# Editing a minibinder against a winged helix-turn-helix regulator

Our target was a bacterial winged helix-turn-helix transcriptional regulator.

Target sequence: MTDVVSGACRALAHPVRRALLRSMSAGECDVGHLCTGAALDQPTVSKHLAALRRAGLVQVRVDGPRRCYSLAHPETLRPLLALLEELANRDDAAER

Starting minibinder sequence: SDEIKREFREVLKELFDIMKAAADEDEEEEDEEDDDTEEMLEKIVMALIKFANYYQAFKEGRIGEEALREVIEMIREFLREL

Structure prediction before any mutation:
């Protein structure tokens, strides 16, 4: 719980990392799905995921050859991520 | 209800913008990320988590508009003390 606070600020300031976290808000995602959704290559997404894991924001589950990522503290992070997305989109009236 | 949501988001956006400015890793000339800066960033994240939980409770009907106004004042006081 406390580790979420220590690492979260820098990750939450980063728009790509916020977008990855939002993708995981609905549930567990594998790396391939995250790459497609973010329109980024796998090395780039993997670097962001490693940073999010170090910050304590995501956890990984190994399923054979697949790595599946999910929010480490979904009950805490999901409301925060939704609120931050509203704040980021406030100046863009077209997005709801 | 829509007015208070807008007011809440406005005060919280100020806090979020401060967090983004302080956490901007692209500005190495702002290498003021010593112990005091890191402590401030941690306080901001803890506050954002708390305020987001109150906002979620409001959206779910667990707290009313009067309670959310008190939260807005807590955010304003927090901003004043930064």

Every structure here was computed, and every binding outcome was predicted from those models rather than measured.

## Mutant 1: F16Y/Y55H

We began with F16Y/Y55H, which was predicted to weaken binding relative to the parent, meaning the best design so far. Binder F16, on helix 1, had rested against target R18, L84 and L87, and Y55, on helix 2, against target L83. The mutant could not be placed reliably, so its contacts were unknown. Both edits added polarity beside leucines, a plausible cost, and neither was kept.

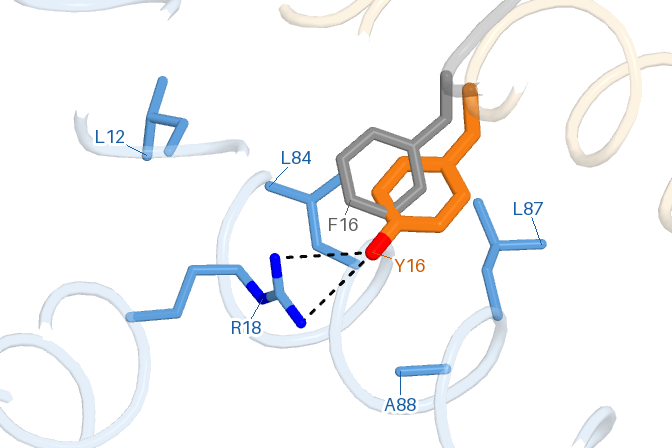
F16Y beside target L12, R18, L84 and L87, with the old side chain gray, the new one orange and target residues blue. Throughout, dashed lines are the polar contacts of just the one model drawn; the discussion ignores those that don't recur across predictions.

## Mutant 2: R9D

With R9D, predicted affinity decreased, and the parent stayed. The binder's arginine had reached from helix 1 to target E86 and L87. We had no dependable model of the new complex, but aspartate is short and negative, so it may have lost that reach while repelling E86.

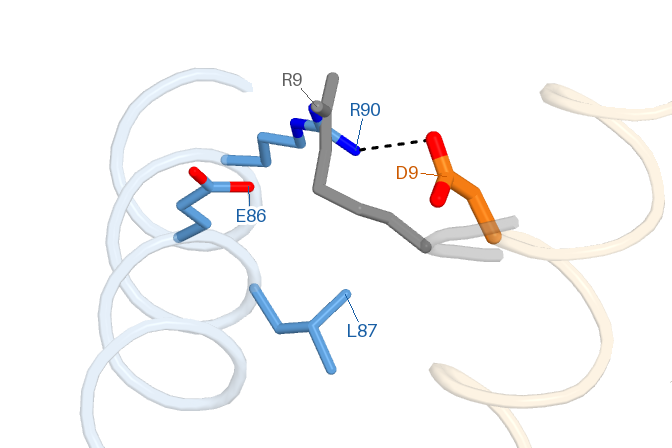
R9D with target E86, L87 and R90.

## Mutant 3: F8M/M19L

Next came F8M/M19L, which was predicted to be harmful and was dropped. On binder helix 1, F8 had touched target L83, while M19 met target L12 and A13. Notice that both replacements were still hydrophobic. Shape may therefore have mattered, although the mutant's binding mode was uncertain and neither edit was tested alone.

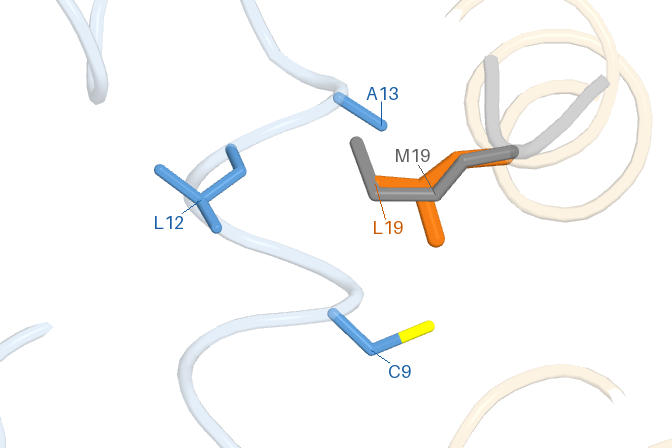
M19L with target C9, L12 and A13.

## Mutant 4: A52V/Y55W

A52V/Y55W was expected to reduce affinity. In the parent, the small A52 of helix 2 sat against target L80 and L83, with binder Y55 sharing L83. Enlarging both side chains may have crowded this patch, but no trustworthy arrangement emerged to confirm that. The parent was retained.

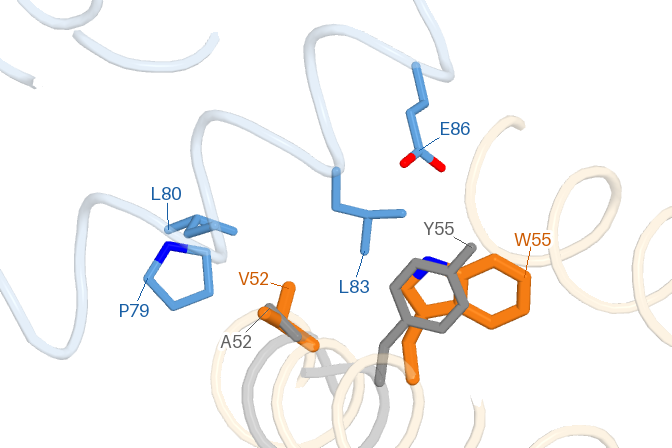
A52V/Y55W with target P79, L80, L83 and E86.

## Mutant 5: E33G

E33G left predicted binding essentially unchanged. This position lay in a binder loop, where neither glutamate nor glycine made a lasting contact with the target. That probably explains why removing a charged side chain mattered so little. The edit was not carried forward.

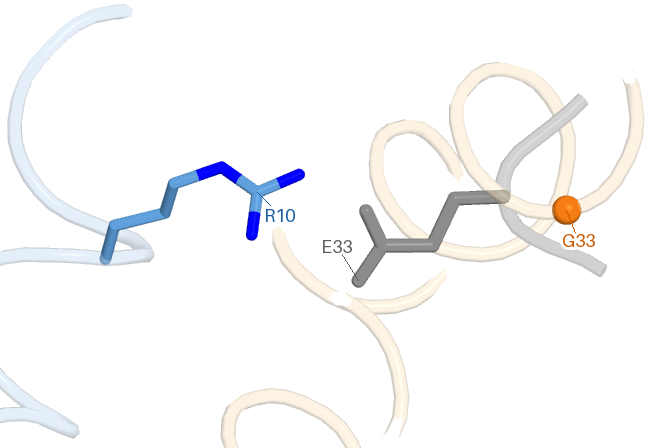
E33G with target R10.

## Mutant 6: L48I

L48I was predicted to weaken binding greatly and was discarded. Binder L48, on helix 2, had only grazed target L80, and the mutant's placement was unresolved, so the contacts did not explain a loss this large. Isoleucine branches closer to the backbone than leucine, and it may have disturbed the helix or the binder's own core.

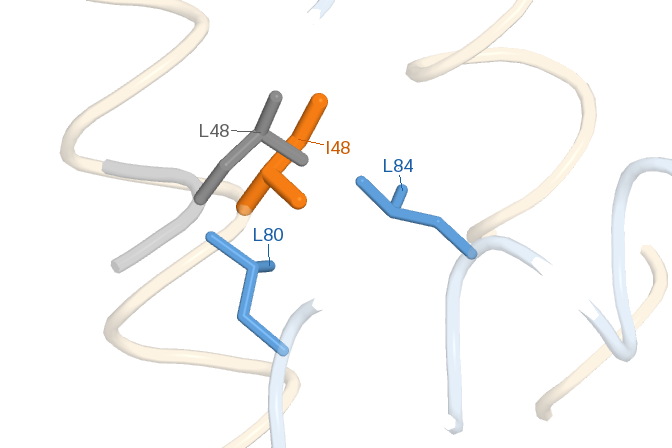
L48I with target L80 and L84.

## Mutant 7: V45Q/M46I

For V45Q/M46I, predicted binding was reduced, so the parent stood. On binder helix 2, V45 had nestled against target A8 and C9, and M46 against target V5. The new contacts could not be established. A longer, polar glutamine may have suited that small nonpolar surface poorly, or isoleucine may have lacked methionine's flexible reach.

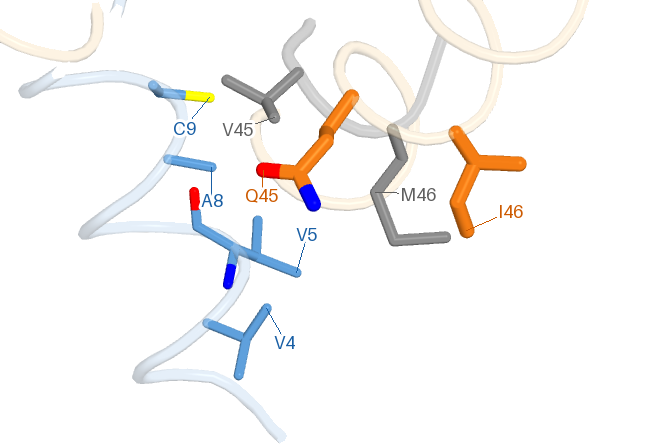
V45Q/M46I with target V4, V5, A8 and C9.

## Mutant 8: L41Y/Q56M

The pair L41Y/Q56M was predicted to be harmful. Both positions lay on binder helix 2, where L41 had contacted target C9 and Q56 had just brushed target P79. A rigid ring might have fitted badly beside C9, but with two edits and no reliable complex, we could not assign the loss. Neither edit survived.

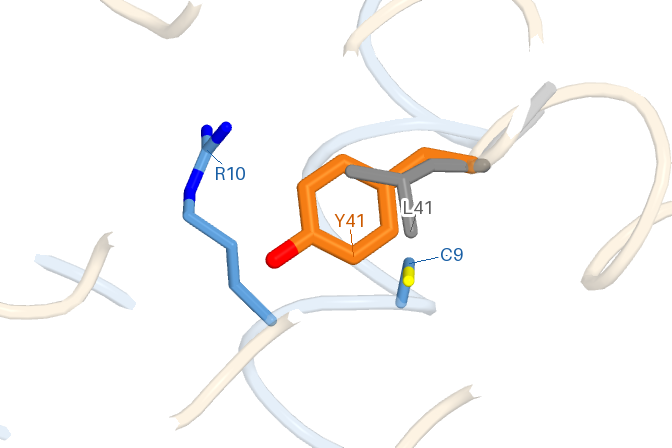
L41Y with target C9 and R10.

## Mutant 9: E10D/L41V

Predicted affinity decreased with E10D/L41V, and the parent remained. Binder E10, on helix 1, had no persistent partner on the target, whereas L41 leaned on target C9. That made the shorter valine the likelier cause, though only by inference, since the model left the mutant's position in doubt.

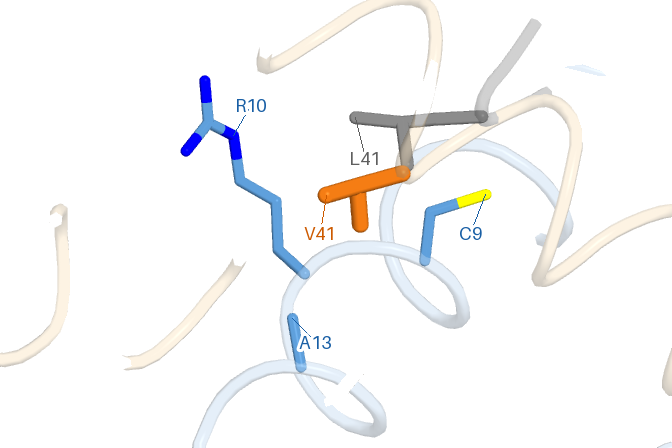
L41V with target C9, R10 and A13.

## Mutant 10: Y55L

Y55L was expected to reduce affinity and was set aside. The binder's tyrosine had lain against target L83; where the leucine would sit was unclear. Recall that histidine and tryptophan had each come with a second edit. This mutant isolated the position, suggesting that hydrophobicity alone could not replace tyrosine's shape or hydroxyl group.

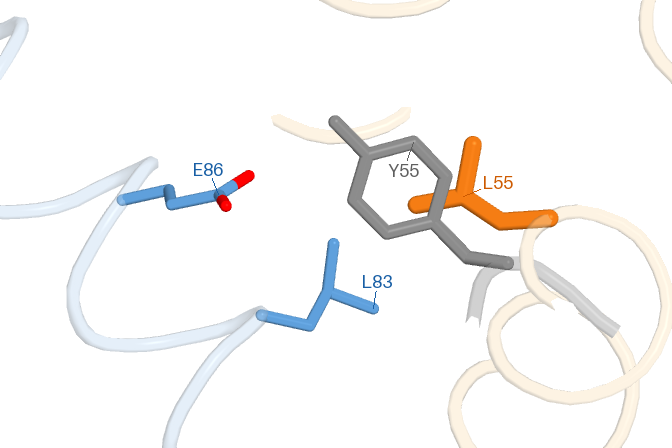
Y55L with target L83 and E86.

## Mutant 11: L41Y/I49M

L41Y/I49M was predicted to weaken binding, leaving the parent in place. Along binder helix 2, L41 had met target C9 and I49 had met target T76, and the mutant gave no convincing bound structure. Tyrosine at 41 had now appeared in two unfavorable pairs, which cast suspicion on the ring without clearing either partner edit.

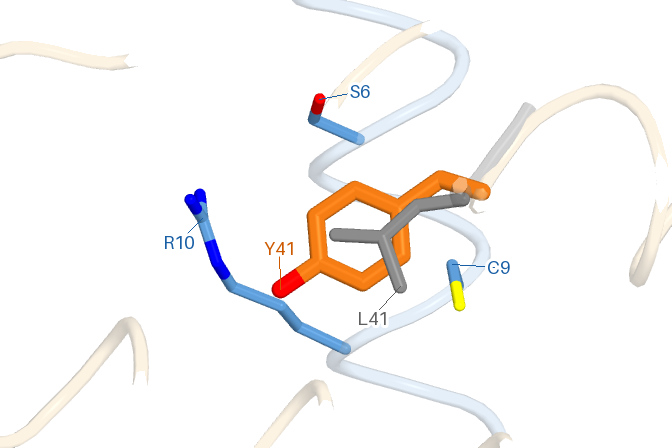
L41Y with target S6, C9 and R10.

## Mutant 12: M19F

M19F was predicted to strengthen binding, and it became the parent. On binder helix 1, phenylalanine kept methionine's contacts with target L12 and A13 and added target C9. Elsewhere, binder A52 gained target P79, while binder V45 lost target A8, hinting at a small shift in seating.

A broad, flat ring plausibly covered this nonpolar patch more fully. That reading also fitted the earlier result with the smaller leucine, although M19L had come paired with F8M.

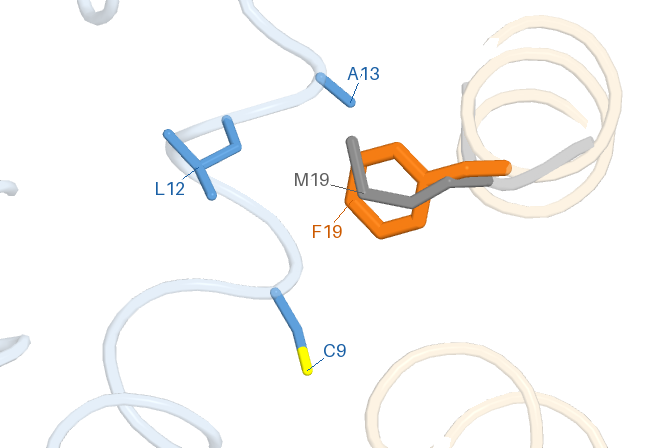
M19F with target C9, L12 and A13.

## Mutant 13: E38K/L41K

With E38K/L41K added to the M19F parent, predicted binding was improved, and both helix 2 edits were carried forward. Binder E38 had formed a salt bridge with target R10, yet K38 found no regular partner. Binder K41 contacted target C9, as leucine had.

So the contacts did not explain the gain. Lysine's flexible hydrocarbon stem may have stood in for leucine in a way that tyrosine and valine could not, and the new positive charges may have offset the binder's very acidic loop nearby. Neither edit could be credited alone.

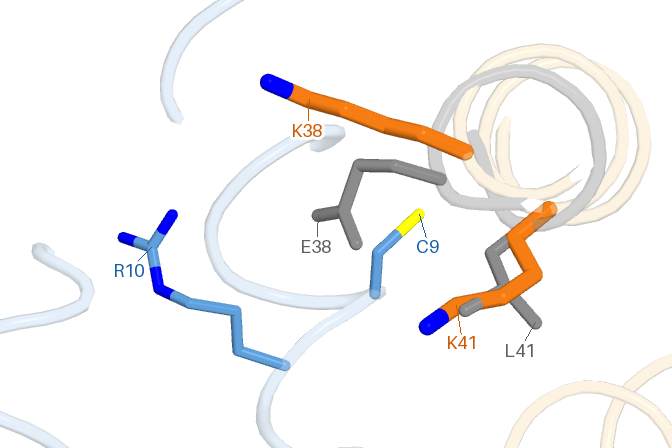
E38K/L41K with target C9 and R10.

## Mutant 14: K20Q/V45L

Predicted affinity decreased sharply with K20Q/V45L, and the pair was dropped. In the parent, K20 on helix 1 made no sustained target contact, while V45 on helix 2 fitted against target V5 and C9. The mutant's interface could not be resolved. Leucine, like glutamine before it, was longer than valine, so space at 45 may have been tight, though neither replacement was tested alone.

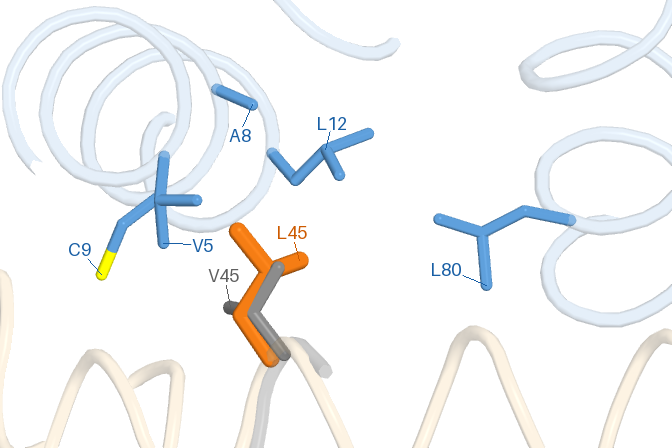
V45L with target V5, A8, C9, L12 and L80.

## Mutant 15: E10D

On its own, E10D was predicted to be harmless, with no clear gain, so the parent stayed. Neither acidic side chain engaged the target consistently from helix 1. Binder K41 lost its contact with target C9 at no evident cost, suggesting that this contact was dispensable here. The result also pointed toward L41V as the trouble in mutant 9, although the parent had since changed.

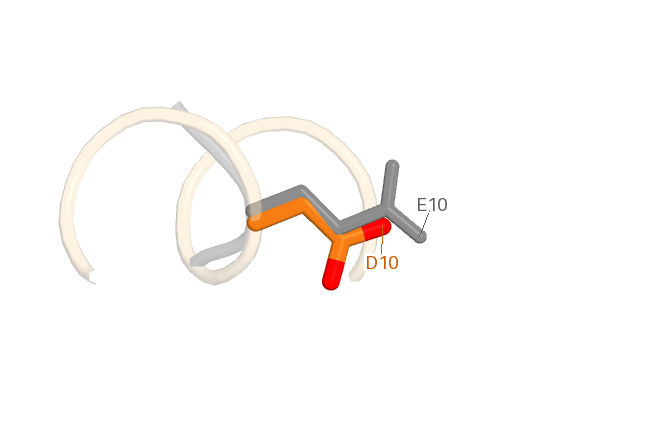
E10D, with no target residue near enough to be drawn.

## Mutant 16: R9A/Q56Y

R9A/Q56Y was expected to reduce affinity severely and was not kept. On the parent's helix 1, R9 formed a salt bridge with target E86 and lay against target L87, while Q56 on helix 2 only skimmed target P79. No credible complex showed the new contacts. Alanine could supply neither arginine's charge nor its length, consistent with the loss for R9D, but a bulky tyrosine at 56 may also have contributed.

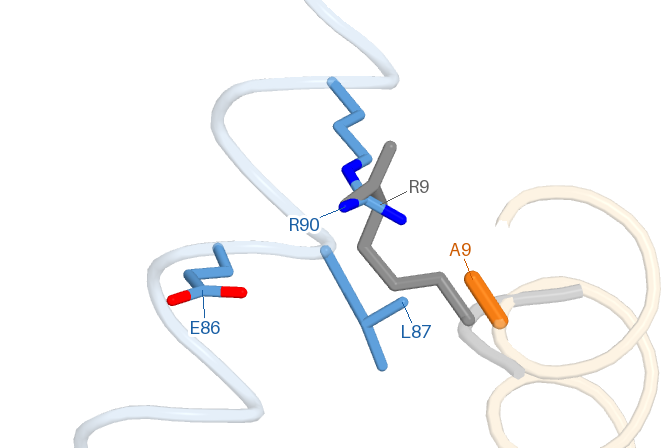
R9A with target E86, L87 and R90.

## What this target wants from a binder

The best design overall was mutant 13, carrying M19F/E38K/L41K. Its predicted binding was greatly improved over the start, and its interface was modelled with confidence.

Final sequence: SDEIKREFREVLKELFDIFKAAADEDEEEEDEEDDDTKEMKEKIVMALIKFANYYQAFKEGRIGEEALREVIEMIREFLREL

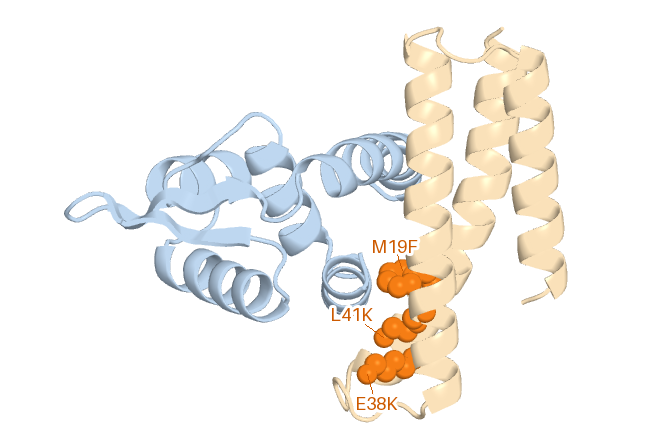
The whole final complex, with the target pale blue, the binder pale orange and the side chains from M19F/E38K/L41K as orange spheres.

So what should we take away? The predictions favored a hydrophobic face spread over two binder helices. On helix 1, F8, L12 and F16 together covered target L83, L84 and L87. An aromatic F19 spanned target C9, L12 and A13, and came from the only edit predicted to help on its own. On helix 2, a compact V45 met target V5 and C9, M46 met target V5, I49 met target T76, and a small A52 fitted against target P79, L80 and L83.

Around that face, the favored design gave target E86 three partners: salt bridges from binder R9 and K59, and a hydrogen bond from binder Y55, which also touched target L83. Lysines at binder 38 and 41 were favored as a pair, even without the salt bridge to target R10.

As for what to avoid in the binder, the predictions argued most directly against aspartate at 9, leucine at 55 and especially isoleucine at 48. More tentatively, because those edits came in pairs, they disfavored alanine at 9, added polarity at 16, tyrosine or valine at 41, and larger side chains at 45 and 52.